Scientist: The target is an N-acetyltransferase domain-containing protein from Leifsonia: MSETTIRRNDEGGRYELSIDGEIAGYADFRQQPGSIIVTHTQTLRDFKGHGVATRLTEWMLADARDRGERVVPKCPFLVEYLETHHQFDDIIDRG

The starting binder is a nanobody: DVQLQASGGGSVQAGGSLRLSCVASQNIRNFLSMGWYRQVPGSQRERVALIFAGVVYEAGSVEGRFTISRDNAKNSIYLQMNNLKPEDSAVYYCRARRGREYWGQGTQVTVSS

In silico complex, binder last:
């Protein structure tokens, strides 16, 4: 069974999804008071599949909500996700 | 209870310009997403430009020719369309979303050779 873990790397400014200890995708952010600006989302080529970016995005949004942070979406994948999934609208910073 | 009124369409020769307007009946600062879509008969609506949380996204098919903007004081968004091509002919709709989405009635754009 593959082991999937997701974590927030504050020193590196990104959320990371790993499969069996190998980074499979990440979402870069910049920290601001009370919010994070999500600037880039990447799925690595060996891990291109239907779930890495979505799982990472959902975990990141849930984690930001749990931390009481708002999210500024500056990444095309995140915008498309939010246009079709509305459960996180309450934490999106409208600029 | 949110109403969107699109206008500014018309007929223009290829290479010409048009500016579409969409006026909302409520304060547009509260919408998460506002944008312009277009549709030709028999096809699905295609998004051509979007403002999401203050950031602009444009469709690749209109690459650099269309500019979306908003004017909060007038509760309006605009679509400036330059260097129009016959394939841009369509009914153009504005859309706004704050959870629920709202659509305007549409305005026809016709580009002739």
């Amino acid at each position: 069974m593959s082991e999937t873990t997701i974590r927030r790397n504050d020193e590196g400014g990104r959320y990371e999804l790993s499969i069996d200890g190998e980074i499979a995708g990440y979402a870069d952010f910049r920290q601001q008071p009370g919010s994070i600006i999500v600037t880039h989302t990447q799925t690595l080529r060996d891990f291109k599949g239907h779930g890495v970016a979505t799982r990472l995005t959902e975990w990141m949004l849930a984690d930001a909500r749990d931390r009481g942070e708002r999210v500024v979406p500056k990444c095309p994948f995140l915008v498309e996700y939010l246009e079709t999934h509305h459960q996180f609208d309450d934490i999106i910073d409208r600029g | 209870d949110v109403q969107l009124q699109a206008s500014g369409g018309g007929s223009v020769q290829a290479g010409g310009s048009l500016r579409l307007s969409c006026v909302a009946s409520q304060n547009i600062r509260n919408f998460l997403s506002m944008g312009w879509y277009r549709q030709v008969p028999g096809s699905q609506r295609e998004r051509v430009a979007l403002i999401f949380a203050g950031v602009v996204y444009e469709a690749g098919s209109v690459e650099g020719r269309f500019t979306i903007s908003r004017d909060n004081a007038k509760n309006s968004i605009y679509l400036q369309m330059n260097n129009l091509k016959p394939e841009d002919s369509a009914v153009y709709y504005c859309r706004a979303r704050r959870g629920r989405e709202y659509w305007g009635q549409g305005t026809q754009v016709t580009v002739s050779s």

Where do they meet?

Colleague: The site includes the target's helical Val79, Glu80, Leu82, Glu83 and Asp89, strand residues Val72 and Pro73, and loop residues Lys74 and Ile92 to Gly95. Nanobody numbering is sequential. All structures and outcomes here are predictions from modeled complexes, not measurements.

Scientist: The first candidate is G54S in the binder's CDR2, where Gly54 grazes target Arg94. Is binding up, down or flat?

Colleague: Flat, by prediction, so the parent stays. Serine hydrogen-bonds to that arginine's backbone, perhaps merely replacing water.

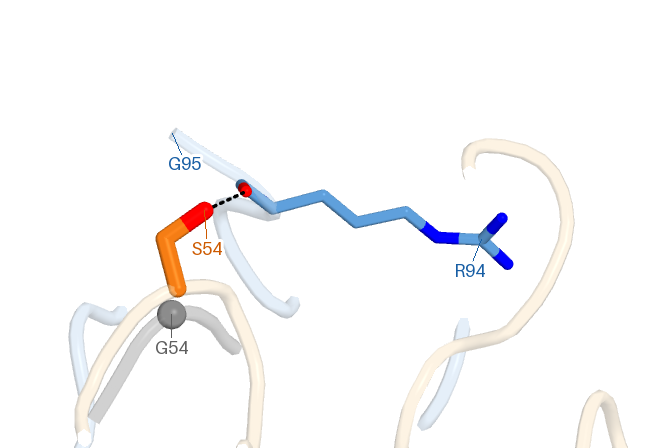
G54S near target Arg94 and Gly95, with the old side chain gray, the new orange and the target blue. The close-ups each come from a single predicted structure, whose polar contacts are dashed; the text goes by what most predictions agree on, which may be fewer bonds.

Scientist: Next is L32I+A53S+G54R+V55Y. Leu32 in CDR1 rests on target Asp89, Ile92 and Arg94. In CDR2, Ala53 meets target Pro73 and Arg94, and Val55 meets target Lys74. Is it worth synthesizing for tighter binding?

Colleague: Likely yes: predicted binding improves, and this becomes the parent. Ile32 keeps leucine's contacts, Ser53 hydrogen-bonds to target Asp93's backbone, and Arg54 and Tyr55 both reach target Val72. Broader coverage may help, but no single mutation can be credited.

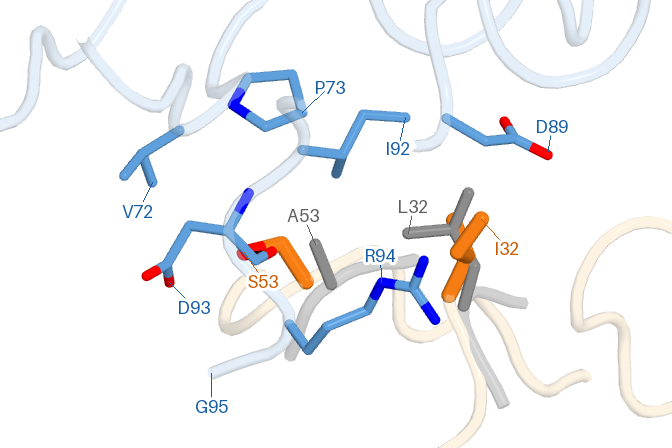
A53S and L32I near target Pro73, Asp89, Ile92, Asp93 and Arg94.

Scientist: Tyr57 in CDR2 hydrogen-bonds to target Pro73's backbone and touches Val79. Does Y57F weaken the interaction?

Colleague: No, the modeled interaction tightens, and Phe57 is carried forward. It loses the hydrogen bond but lies against target Lys74, Pro76 and Val79. This largely nonpolar patch may prefer a ring with no hydroxyl to bury.

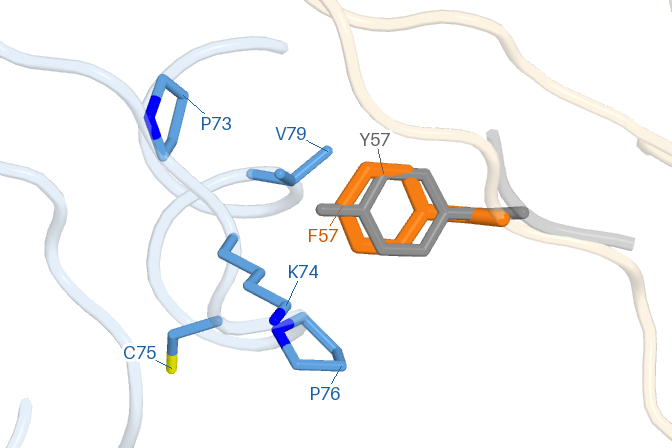
Y57F beside target Pro73, Lys74, Pro76 and Val79.

Scientist: Could S53R, replacing the serine bonded to target Asp93's backbone, weaken the interaction?

Colleague: Yes, the predicted loss is large, with no reliable placement of the binder. Arginine is probably too bulky here.

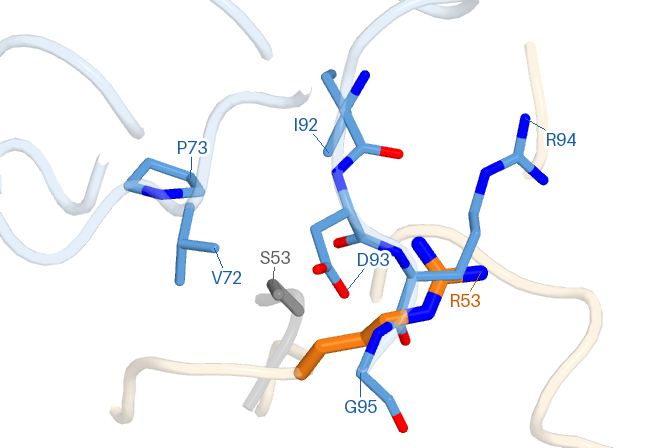
S53R amid target Pro73, Asp93 and Arg94.

Scientist: Ile32 sits against target Asp89, Ile92 and Arg94. True or false: with I32G, the binder no longer binds as well as the parent.

Colleague: True, it is expected to bind far less well, and no convincing complex forms. Glycine presumably leaves a gap and loosens CDR1.

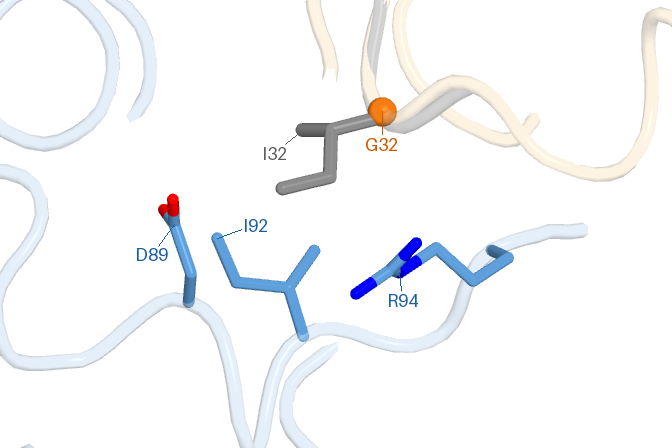
I32G facing target Asp89, Ile92 and Arg94.

Scientist: Arg54 touches target Val72 and forms a salt bridge with Asp93. Which way does binding go after R54L?

Colleague: It stays about level in the prediction, and Arg54 remains. Leucine meets target Gly95 while neighboring contacts rearrange, so the salt bridge seems dispensable.

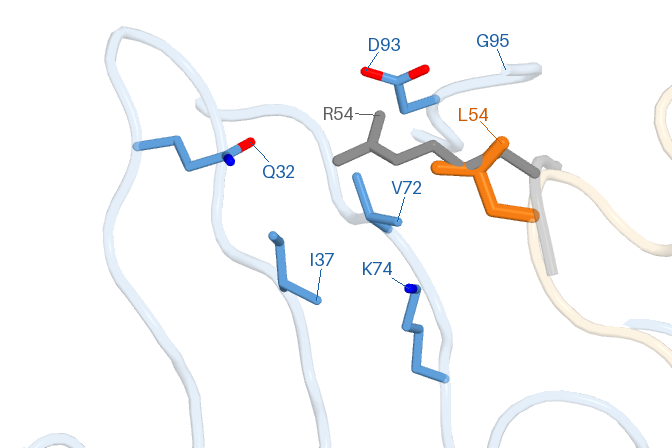
R54L near target Val72, Asp93 and Gly95.

Scientist: Phe52 in CDR2 nestles among target Pro73, Val79, Leu82, Glu83 and Ile92. Is F52Y worth making?

Colleague: No, it is predicted to bind worse. Tyrosine keeps those neighbors, but binder Phe57 loses target Lys74 and Val79. The hydroxyl may crowd a mostly hydrophobic pocket.

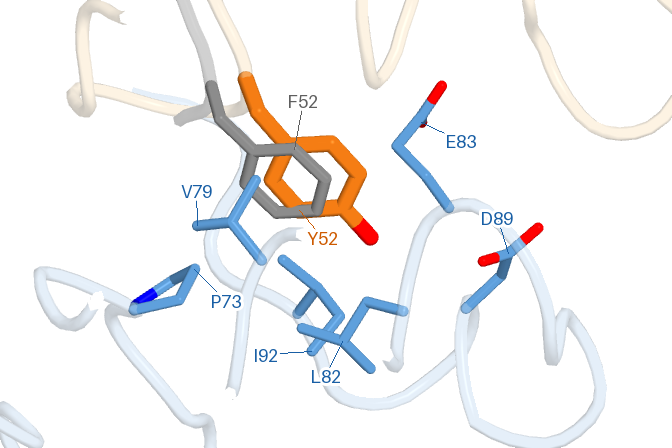
F52Y among target Pro73, Val79, Leu82, Glu83 and Ile92.

Scientist: Now S33N+F52H+F57L+G99Y. Ser33 in CDR1 hydrogen-bonds to target Glu83, both phenylalanines touch target Val79, and Gly99 in CDR3 brushes target His86 and Asp89. Does this weaken the interaction?

Colleague: Yes, greatly, by prediction, leaving no dependable binding mode. Polar histidine may suit the pocket poorly, but this candidate cannot separate the causes.

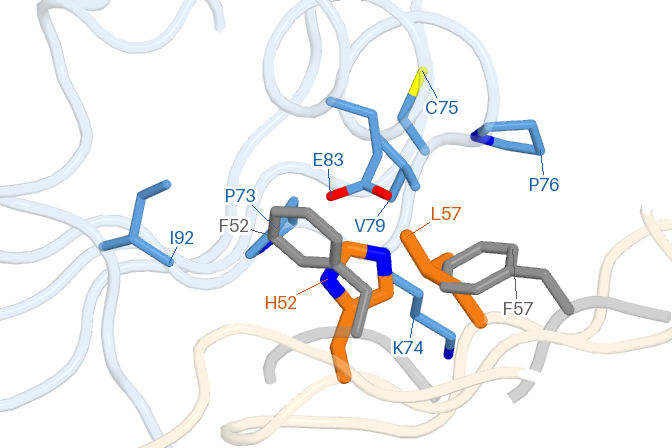
F52H and F57L near target Pro73, Pro76, Val79 and Ile92.

Scientist: Could S53T, again at the serine bonded to target Asp93, weaken binding?

Colleague: Yes, weaker binding is expected. Threonine touches target Arg94 and loses the hydrogen bond. Along with S53R, this suggests little room beyond serine.

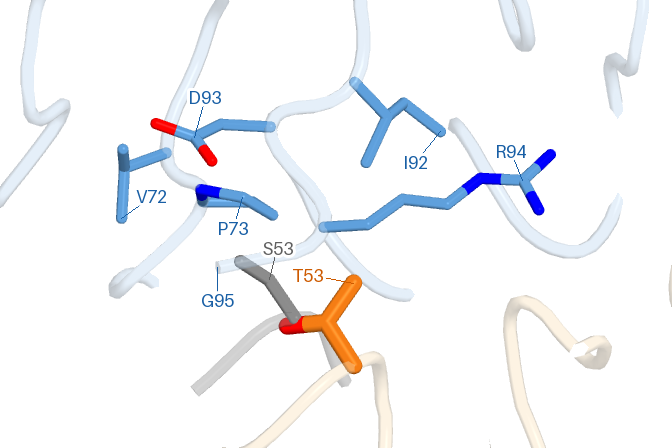
S53T beside target Asp93 and Arg94.

Scientist: Take S33N alone, at the hydrogen bond to target Glu83. True or false: it binds less well than the parent.

Colleague: True, predicted binding falls sharply and the binder's position becomes uncertain. Asparagine can donate hydrogen bonds too, but is probably too large. This mutation alone could explain the earlier combination's result.

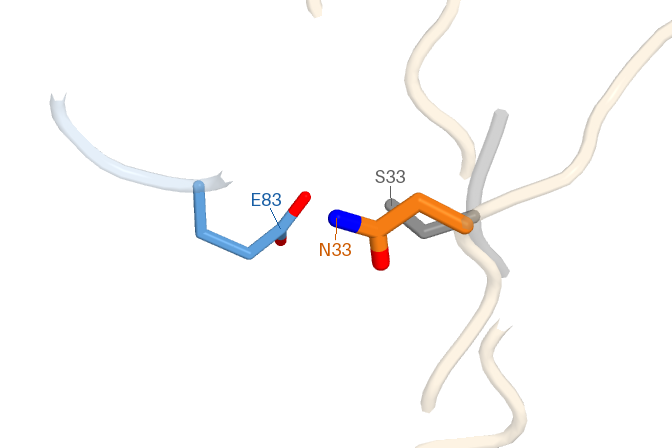
S33N opposite target Glu83.

Scientist: Consider S53A+Y55G+V56P+F57Y in CDR2. Ser53 bonds to target Asp93, Tyr55 covers target Ile37, Val72 and Lys74, Val56 has no steady partner, and Phe57 meets target Lys74, Pro76 and Val79. Up, down or flat?

Colleague: Far down in the prediction, without a trustworthy complex. Lost packing or a proline-distorted loop could contribute, though neither is isolated.

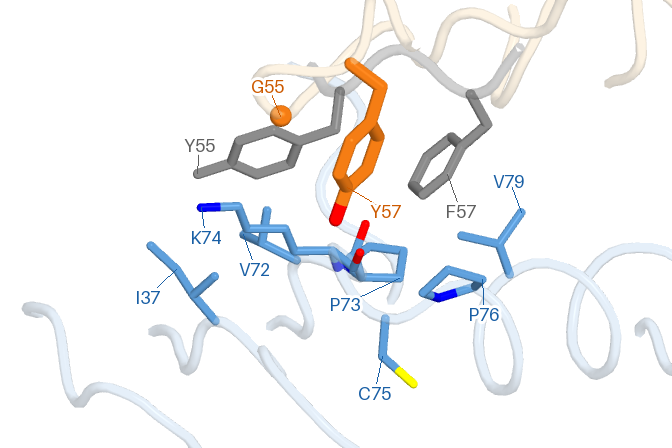
F57Y and Y55G near target Ile37, Val72, Lys74 and Val79.

Scientist: Leu50 in CDR2 only skims target Val79 and Glu83. Is L50Q worth synthesizing?

Colleague: No, it is expected to bind much worse, with no settled orientation. Such light contacts don't explain that; perhaps leucine supports the binder's neighboring side chains.

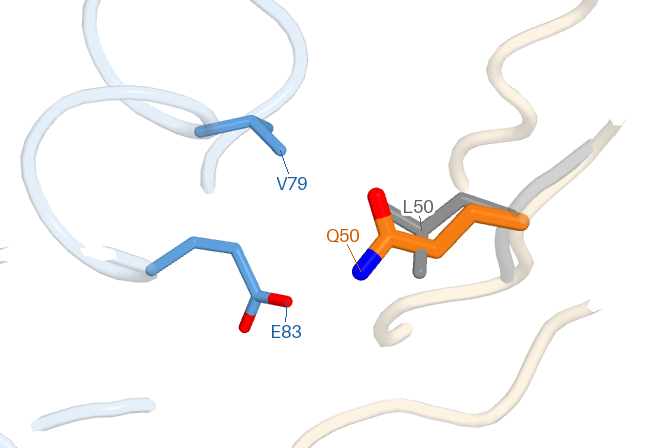
L50Q near target Val79 and Glu83.

Scientist: Does Y55N, replacing the ring over target Ile37, Val72 and Lys74, weaken the interaction?

Colleague: Yes, the modeled interaction weakens. Asparagine keeps target Lys74 and hydrogen-bonds to Pro73's backbone, which apparently cannot make up for uncovering Ile37 and Val72.

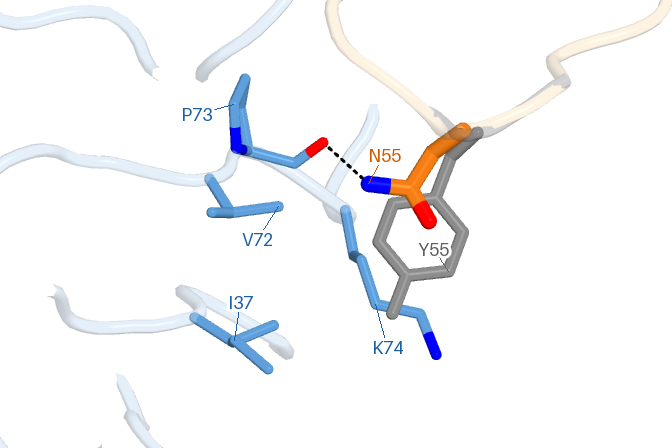
Y55N beside target Ile37, Val72, Pro73 and Lys74.

Scientist: Next is R29I+F52W+S53T+R54K. Arg29 in CDR1 grazes target Arg94, Phe52 fills the pocket by target Val79, and Ser53 and Arg54 engage target Asp93. Could this weaken binding?

Colleague: Yes, a large drop is predicted, and the modeled arrangement is unreliable. S53T is already unfavorable alone, and tryptophan may overfill the pocket.

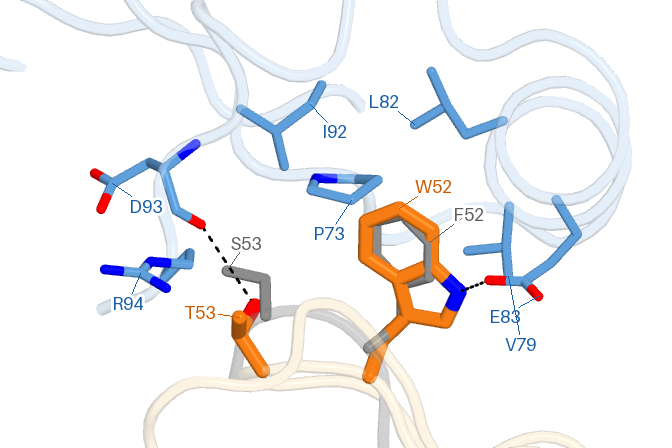
F52W and S53T near target Pro73, Val79, Ile92 and Asp93.

Scientist: Back to Tyr55, over target Ile37, Val72 and Lys74. True or false: Y55I binds less well than the parent.

Colleague: True, as predicted. Isoleucine keeps target Val72 and Lys74 but misses Ile37. Both replacements lose that contact, suggesting reach matters as well as hydrophobicity.

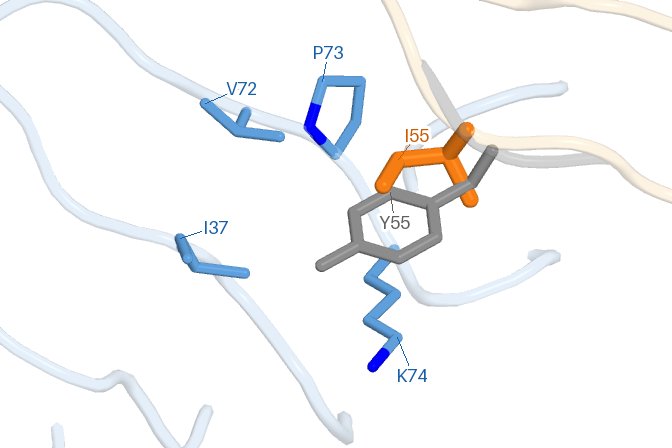
Y55I next to target Ile37, Val72 and Lys74.

Scientist: Arg95 in CDR3 forms a salt bridge with target Glu83. Where does R95L take binding?

Colleague: Steeply down, by prediction, with no credible docking. Leucine cannot pair with the carboxylate, likely leaving that charge less well compensated.

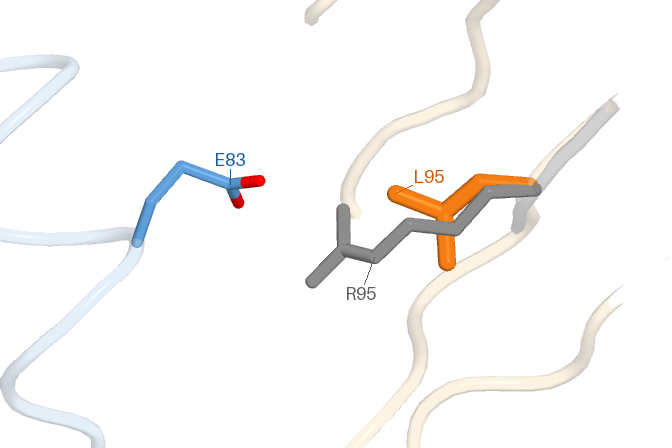
R95L opposite target Glu83.

Scientist: Phe52 contacts target Pro73, Val79, Leu82, Glu83 and Ile92. Is F52I worth making?

Colleague: Likely yes: it is predicted to bind better and becomes the parent. Isoleucine retains only target Pro73 and Val79, but binder Ser53 gains packing on Pro73 and Asp93, and a hydrogen bond to Asp93's side chain. A smaller hydrophobic residue may let the loop settle closer.

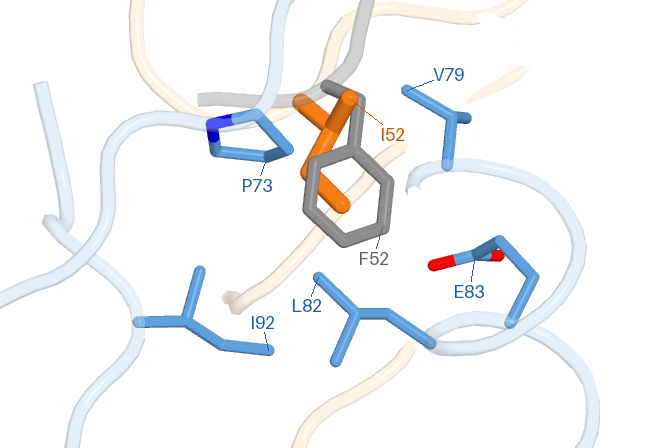
F52I among target Pro73, Val79, Leu82, Glu83 and Ile92.

Scientist: Ser33 still hydrogen-bonds to target Glu83. Does S33T weaken the interaction?

Colleague: Yes, severely in the prediction, and the binder finds no clear placement. Threonine keeps a hydroxyl, so its added methyl probably doesn't fit, consistent with S33N.

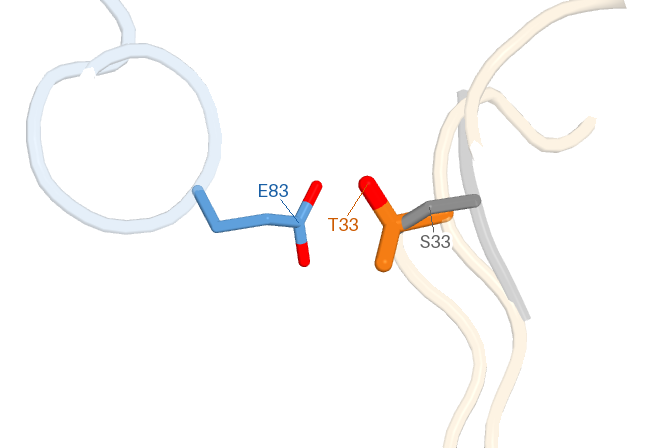
S33T facing target Glu83.

Scientist: Which design is best overall?

Colleague: The one carrying L32I+F52I+A53S+G54R+V55Y+Y57F, with a confidently modeled interface and far better predicted binding than the start: DVQLQASGGGSVQAGGSLRLSCVASQNIRNFISMGWYRQVPGSQRERVALIISRYVFEAGSVEGRFTISRDNAKNSIYLQMNNLKPEDSAVYYCRARRGREYWGQGTQVTVSS

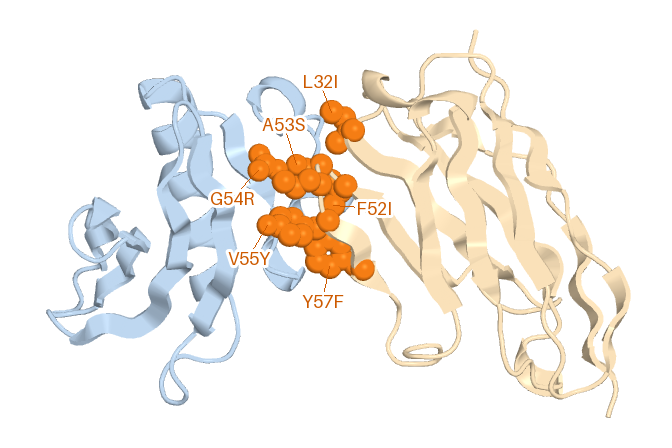
The final complex, target pale blue and binder pale orange, with side chains that differ from the start as orange spheres.

Scientist: So what does this target want from a binder?

Colleague: The predictions favor serine at binder position 33 and arginine at 95, both engaging target Glu83. Binder Arg97 also pairs with target Glu83 and Asp89, and framework Arg47 with target Glu80, though neither is varied.

They also favor nonpolar packing: Ile32 against target Ile92, leucine at 50, compact Ile52 against target Pro73 and Val79, and Phe57 against target Lys74 and Val79. Position 55 does best with tyrosine's broad ring over target Val72 and Lys74, and 53 with a small serine bonded to target Asp93. Position 54 is forgiving.

They disfavor enlarging either serine, removing the side chain at 32 or the charge at 95, shortening Tyr55, and adding polar groups at 50, 52 or 57.